# Designing a minibinder against a glutaredoxin family protein

The target is a glutaredoxin family protein from Mycobacteriales.

Target sequence: MPEITVYGRPGCGQCLATTQHLTRRGVPHAYVDVSADPAGVEVVTSLGYQALPVVVAGDVHWSGYRHTRLQRLAEIHATCPDLAVLEPAAIDYLAGDPDA

Starting binder sequence: SEIQQEFVRLFLKLADPEVAGEGLEEMFDAFENFSGKGRVRTLKRIYKRIVKSIKDEKKRKEFKKEFKIIFKKFLRMINQ

In silico complex, binder last:
Amino acid sequence: MPEITVYGRPGCGQCLATTQHLTRRGVPHAYVDVSADPAGVEVVTSLGYQALPVVVAGDVHWSGYRHTRLQRLAEIHATCPDLAVLEPAAIDYLAGDPDA
Amino acid sequence: SEIQQEFVRLFLKLADPEVAGEGLEEMFDAFENFSGKGRVRTLKRIYKRIVKSIKDEKKRKEFKKEFKIIFKKFLRMINQ
Repeated sequence: MPEITVYGRPGCGQCLATTQHLTRRGVPHAYVDVSADPAGVEVVTSLGYQALPVVVAGDVHWSGYRHTRLQRLAEIHATCPDLAVLEPAAIDYLAGDPDA
Repeated sequence: SEIQQEFVRLFLKLADPEVAGEGLEEMFDAFENFSGKGRVRTLKRIYKRIVKSIKDEKKRKEFKKEFKIIFKKFLRMINQ
């Protein structure tokens, strides 16, 4: 499982929902408070995002609380916990249409 | 916002995980796209869905009680 990082800020409801979802599913992740870490702001903006949270898992990233994507991330972690790099099929599954 | 965080904590504590996740996405969308009246309507719809999904009677009663407390806070905020 690649390292998962959540970029967020204090008082952010979507950030709380995102980190709590990952924690409840037992998915390890790092949390970066962009209000306290200018490098975190640069990561978020370099990826093209203007809103928080931003989740980065290897080559996959998104913004906002994305319930289905978090569920899929937890499924990959439970199935393949020792993979350091996401397979192309896992990347497609994770980033794909929530209804697929 | 602090009111959104209260709803997040409640939904994740007592609601069925899948229903809570879907409800939270609806709530966040409503707070971004609707006025206070639209947010009220959305929160009421989410409430009904979550209550129907909770099978444990004790948890369901607790959810109803806690939701009403937070919802009253929200109504005061939009009414000034």

Every structure and binding outcome here comes from computational prediction rather than measurement.

## Round 1: Gly21Lys, Phe28Tyr

With Gly21Lys and Phe28Tyr, the binder likely ranks far below the reference, the best design so far and here the starting sequence. In the binder's second helix, Gly21 grazes the target's Tyr65 and His67, while Phe28 rests against the target's Gly13, Gln14, Ala17 and Tyr65. The variant cannot be placed reliably. Either the long lysine or the added hydroxyl could crowd the interface.

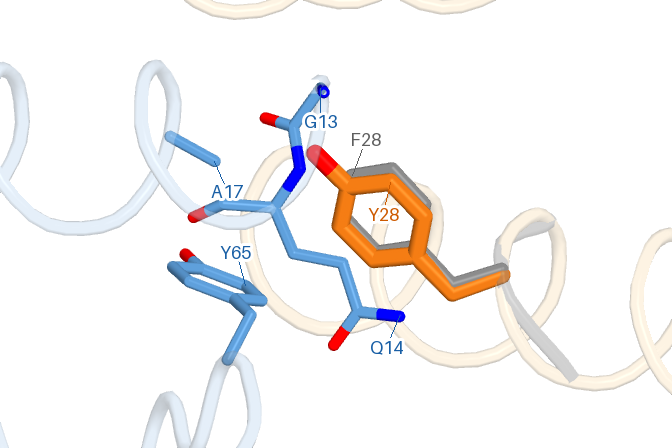
Phe28Tyr, overlaid on the earlier design's pose, with the old side chain gray, the new one orange and target Gly13, Gln14, Ala17 and Tyr65 blue. Only one of the repeated predictions is pictured each time, with dashes for its possible hydrogen bonds; only those that persist from model to model count as bonds in the text.

## Round 2: Val8Ile, Leu12Glu, Phe28Leu

Under Val8Ile, Leu12Glu and Phe28Leu, the interface is predicted to become much weaker. On the binder's first helix, Val8 meets the target's Leu16 and Ala17, and Leu12 meets its Gln20. No dependable pose remains. Added bulk at 8, a charge at 12 or the lost ring at 28 could each disturb the packing.

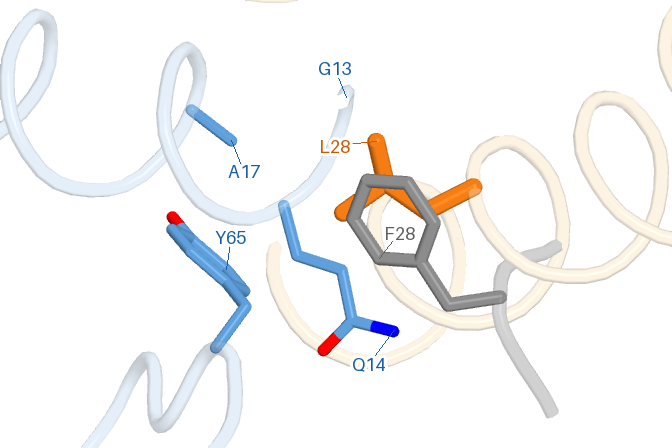
Phe28Leu beside target Gly13, Gln14, Ala17 and Tyr65.

## Round 3: Glu18Lys, Glu25Asn

Glu18Lys with Glu25Asn is a probable large impairment. The binder's Glu18 only brushes the target's His67 and Gln71, but Glu25 lies against target Tyr65 and His67 and hydrogen-bonds to the His67 backbone. The new binding mode is uncertain. Asparagine may be too short for that bond, although the charge reversal could also matter.

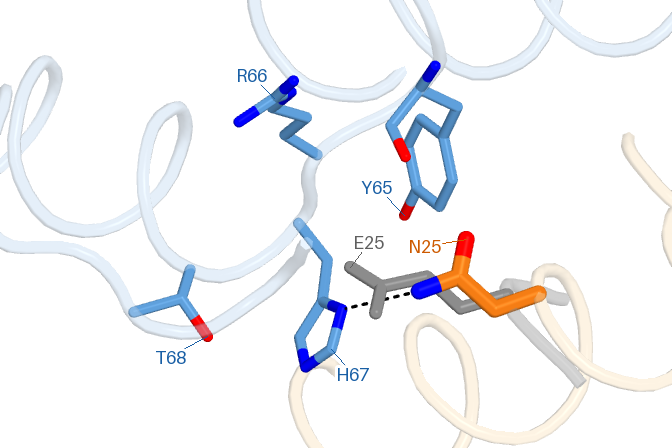
Glu25Asn beside target Tyr65, Arg66, His67 and Thr68.

## Round 4: Glu22Lys

For Glu22Lys, the computed binding result is approximate parity with the reference, which stays in place. Either side chain only skims the target's His67, suggesting that this second-helix position is too peripheral here for its charge to matter much.

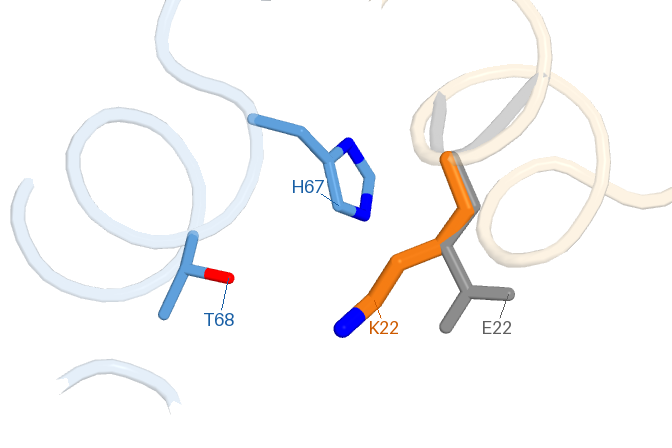
Glu22Lys beside target His67 and Thr68.

## Round 5: Gly21Arg

Benchmarked against the reference, Gly21Arg ranks far lower for predicted binding. Glycine lies close to the target's Tyr65 and His67, whereas arginine yields no trustworthy pose. There is probably too little room for a long, charged side chain, which could also account for round 1.

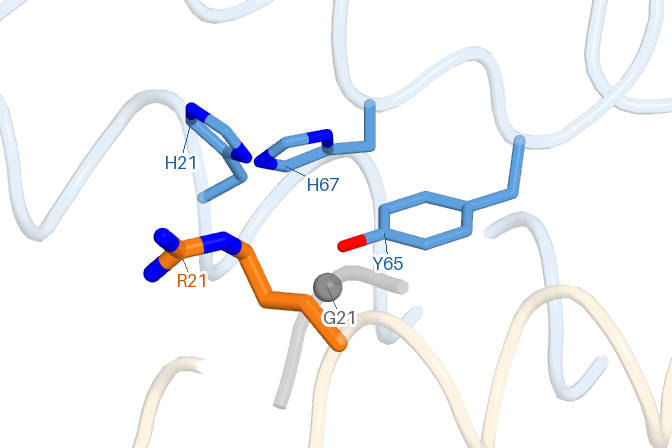
Gly21Arg beside target His21, Tyr65 and His67.

## Round 6: Pro17Glu, Leu24Phe, Glu25Met

With Pro17Glu, Leu24Phe and Glu25Met, the binder likely ranks below the reference. Its Pro17 originally grazes the target's Arg24, and its Leu24 leans on target Tyr65. Methionine cannot reproduce the hydrogen bond of Glu25, and phenylalanine adds bulk, but the pose is unresolved and no swap can be singled out.

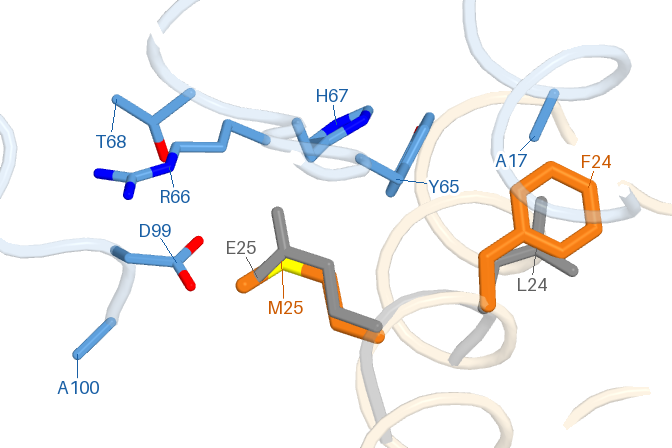
Glu25Met and Leu24Phe near target Ala17, Tyr65, Arg66 and His67.

## Round 7: Val8Ile, Leu12Val, Glu25Leu

Under Val8Ile, Leu12Val and Glu25Leu, the modelled interface becomes much weaker, with no reliable placement. Valine shortens the side chain facing the target's Gln20, isoleucine enlarges the one facing its Leu16 and Ala17, and leucine removes the polar group that bonds to its His67. Any of these could contribute.

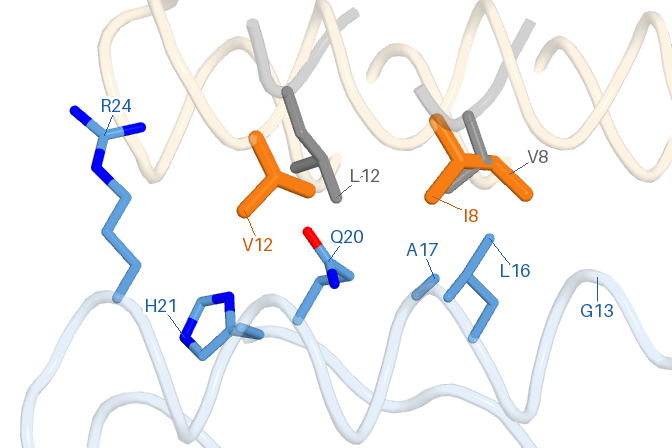
Val8Ile and Leu12Val near target Leu16, Ala17, Gln20 and Arg24.

## Round 8: Leu12Phe, Gly36Pro

Leu12Phe with Gly36Pro is a probable improvement and becomes the reference. The binder's Phe12 keeps leucine's contact with target Gln20 and its backbone hydrogen bond to target Arg24, and now also lies against the target's Ala17, His21 and Arg24. The broad ring plausibly covers this helical surface more fully. Position 36, in the binder's third helix, makes no lasting target contact either way, though an indirect contribution remains possible.

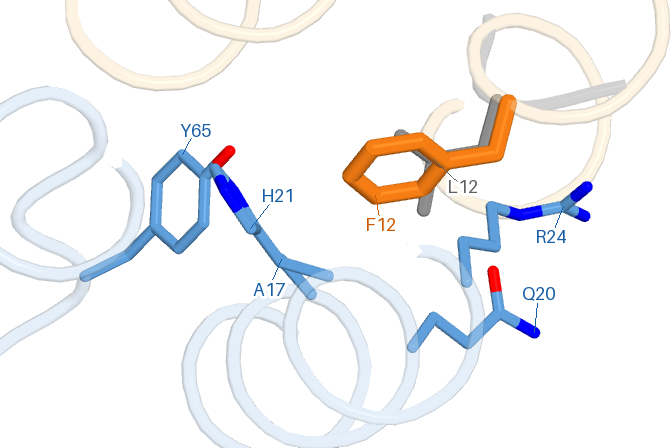
Leu12Phe beside target Ala17, Gln20, His21, Arg24 and Tyr65.

## Round 9: Asp16Pro, Glu25Gln, Phe34Leu

For Asp16Pro, Glu25Gln and Phe34Leu, the computed binding result is a gain, and all three carry forward. The binder's Gln25 hydrogen-bonds to the backbone of target Tyr65 as well as His67. Unlike a carboxylate, its amide can donate hydrogen bonds as well as accept them, which may suit this loop. Binder loop positions 16 and 34 have no persistent target contact before or after, but could influence the fold.

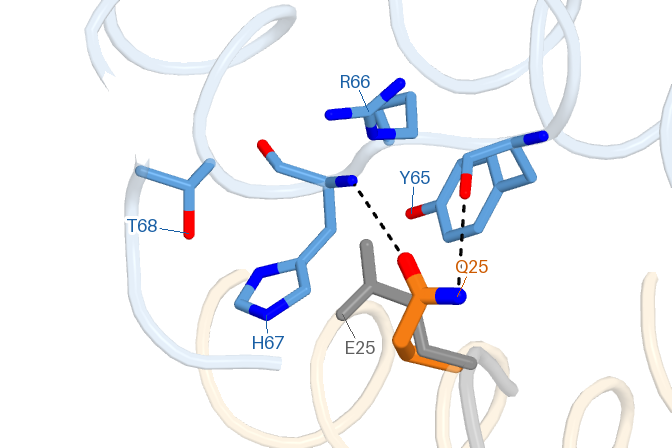
Glu25Gln beside target Tyr65, Arg66, His67 and Thr68.

## Round 10: Glu22Lys, Gln25Glu

Against the reference, Glu22Lys with Gln25Glu ranks far lower for predicted binding. The binder's Lys22 settles more closely against target His67, but Glu25 lacks the bond to the target's Tyr65 backbone. Since Glu22Lys alone made little difference in an earlier background, losing glutamine is the likelier cause.

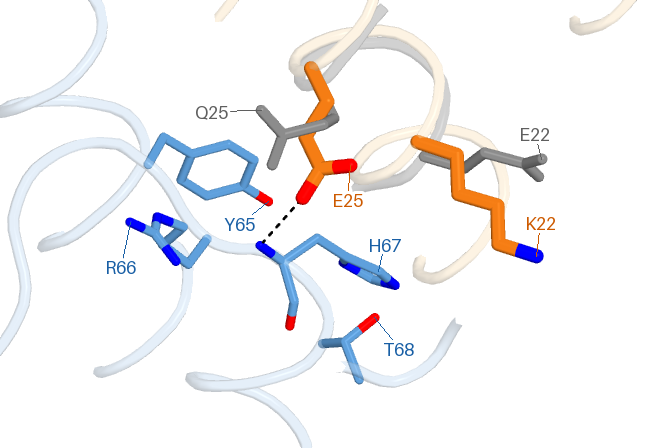
Gln25Glu and Glu22Lys beside target Tyr65, Arg66, His67 and Thr68.

## Round 11: Arg9Ser, Ala15Gly, Leu24Lys

With Arg9Ser, Ala15Gly and Leu24Lys, the binder likely ranks far below the reference. Its Arg9 rests on target Leu16, its loop residue Ala15 brushes target Arg24, and its Leu24 now only skims target Ala17 and Tyr65. The variant's pose is uncertain. Lost packing at 9, a looser loop or a partly buried charge at 24 might be responsible.

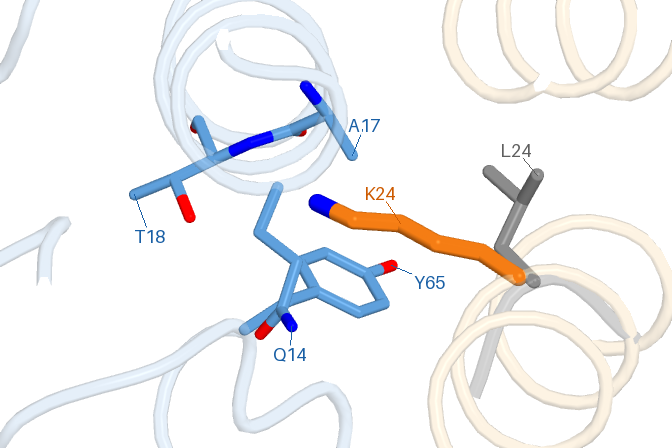
Leu24Lys, overlaid on the earlier design's pose, near target Gln14, Ala17, Thr18 and Tyr65.

## Round 12: Ala15Lys, Glu22Asp, Gln25Glu

Under Ala15Lys, Glu22Asp and Gln25Glu, the interface is expected to become much weaker. The binder's Lys15, like alanine, only grazes target Arg24. Its Asp22 gains a hydrogen bond to target His67, its Glu25 adds contact with target Arg66, and its Leu24 nestles against target Tyr65. However, the binder's Glu32 loses its hydrogen bond to target Gln14, and position 25 again loses the Tyr65 backbone bond, reinforcing the inference that the amide matters.

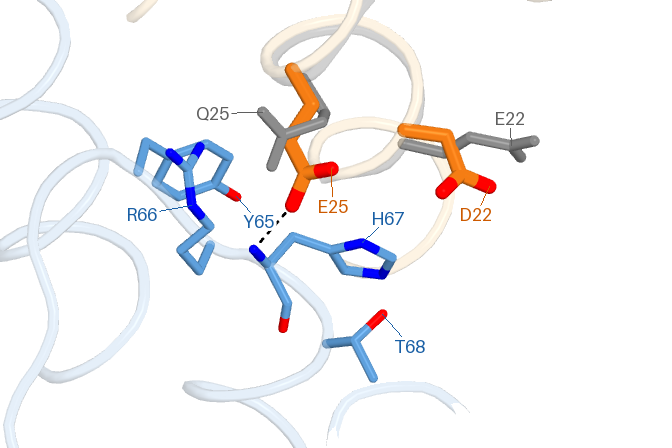
Gln25Glu and Glu22Asp beside target Tyr65, Arg66, His67 and Thr68.

## Round 13: Gly21Ala

Gly21Ala is a probable impairment. Alanine brushes the target's His21 in addition to its Tyr65 and His67, and the binder's Gln25 gains a further hydrogen bond to His67. These contacts do not explain the loss. Taken with the lysine and arginine variants, it suggests that even a methyl group hinders close approach.

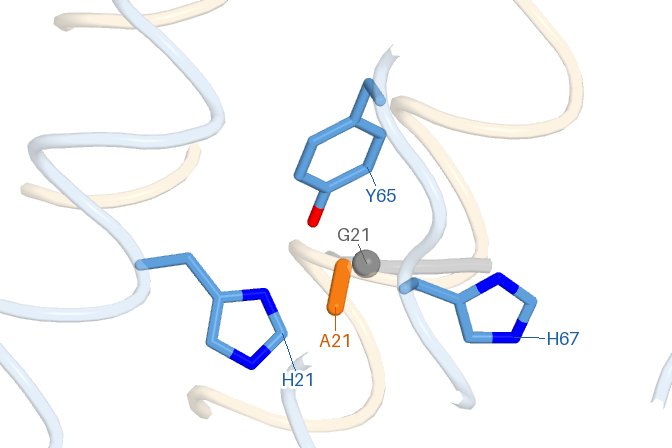
Gly21Ala beside target His21, Tyr65 and His67.

## Round 14: Val8Ile, Arg9Ile, Phe12Leu

For Val8Ile, Arg9Ile and Phe12Leu, the computed binding result is a large loss, without a credible pose. The swaps put β-branched isoleucines against the target's Leu16 and remove the ring spanning its Ala17, Gln20, His21 and Arg24. Val8Ile has accompanied a steep predicted drop each time, but always alongside a change at 12, so its own effect is unknown.

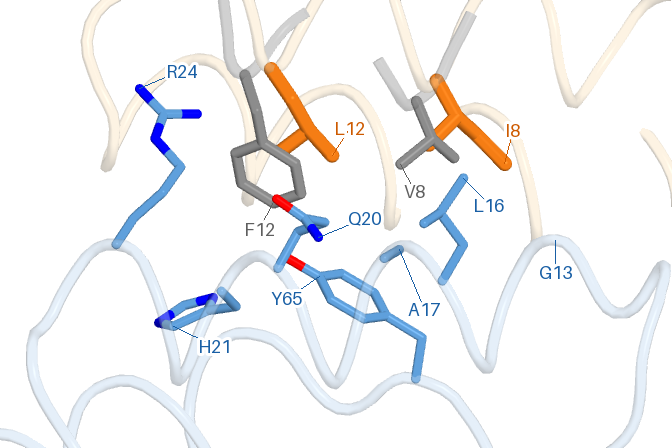
Phe12Leu and Val8Ile near target Leu16, Ala17, Gln20, His21 and Arg24.

## Round 15: Leu24Ile

Compared with the reference, Leu24Ile ranks lower for predicted binding. Isoleucine presses more closely on target Tyr65, while the binder's Pro17 and Glu22 gain packing against target Arg25 and His67, respectively. Elsewhere, the binder's Ser1 and Gln5 lose their hold on target Gly11, and its Glu32 loses the bond to target Gln14. The altered branching may tilt the binder, tightening one edge at the other's expense.

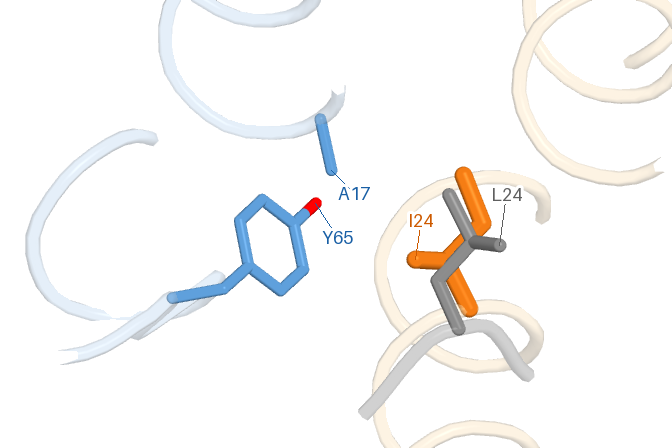
Leu24Ile beside target Ala17 and Tyr65.

## Round 16: Pro17Val

With Pro17Val, the binder likely ranks above the reference, and the swap is kept. Near the start of the second helix, proline only grazes the target's Arg24, whereas valine sits against both Arg24 and Arg25, probably using the nonpolar stems of these arginines. The binder's Ala15 also gains a backbone hydrogen bond to target Arg24, perhaps because removing proline lets the loop adjust.

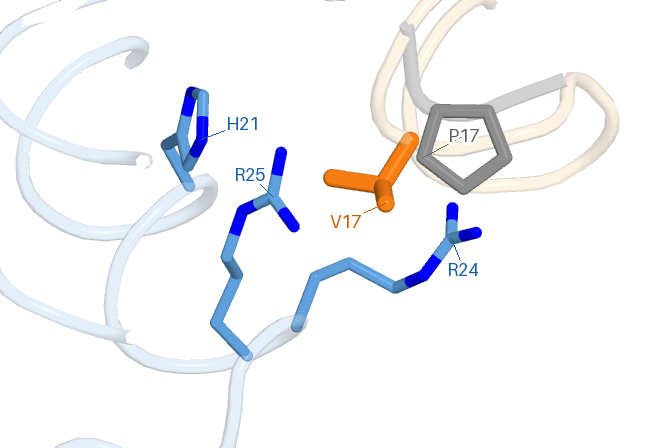
Pro17Val beside target His21, Arg24 and Arg25.

## What the target wants from a binder

The best design overall carries Leu12Phe, Asp16Pro, Pro17Val, Glu25Gln, Phe34Leu and Gly36Pro. Its interface is confidently modelled, and its predicted binding is far better than at the start.

Final binder sequence: SEIQQEFVRLFFKLAPVEVAGEGLQEMFDAFENLSPKGRVRTLKRIYKRIVKSIKDEKKRKEFKKEFKIIFKKFLRMINQ

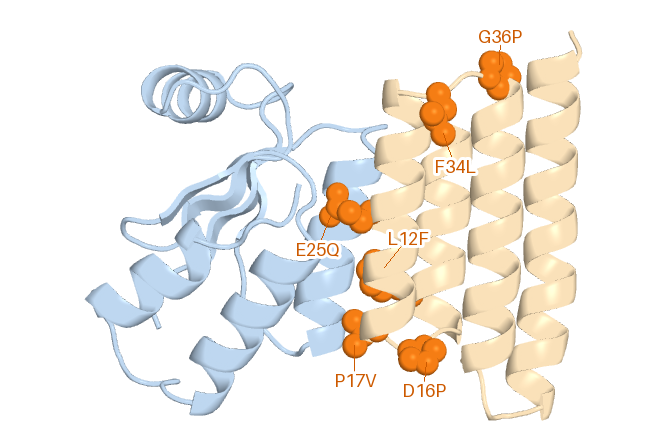
The final complex, with the target pale blue, the binder pale orange and side chains that differ from the start as orange spheres.

Along the target's helix from Gly13 to Arg25, the predictions favor well-fitted nonpolar side chains: the binder's Val8 against Leu16 and Ala17, an aromatic Phe12 across Ala17, Gln20, His21 and Arg24, and a compact Val17 against Arg24 and Arg25. The binder's Phe28 bridges this helix and target Tyr65, while its Gln5 and Arg9 cover target Leu16. Support for residues 5, 8, 9 and 28 rests mainly on modelled contacts, since none is changed alone.

Among polar contacts, the predictions favor a neutral amide at binder position 25, long enough to reach the backbone of target Tyr65 and His67. The binder's Glu18 forms a salt bridge with target Arg25, and its backbone bonds to target Gly11 through Ser1 and to target Arg24 through Phe12 and Ala15.

The predictions favor keeping the binder's Gly21 and Leu24. They argue against added bulk at 21, isoleucine at 24 and, less directly, a smaller residue at 12 or a return to glutamate at 25. Extra contacts near target His67 do not by themselves improve predicted binding.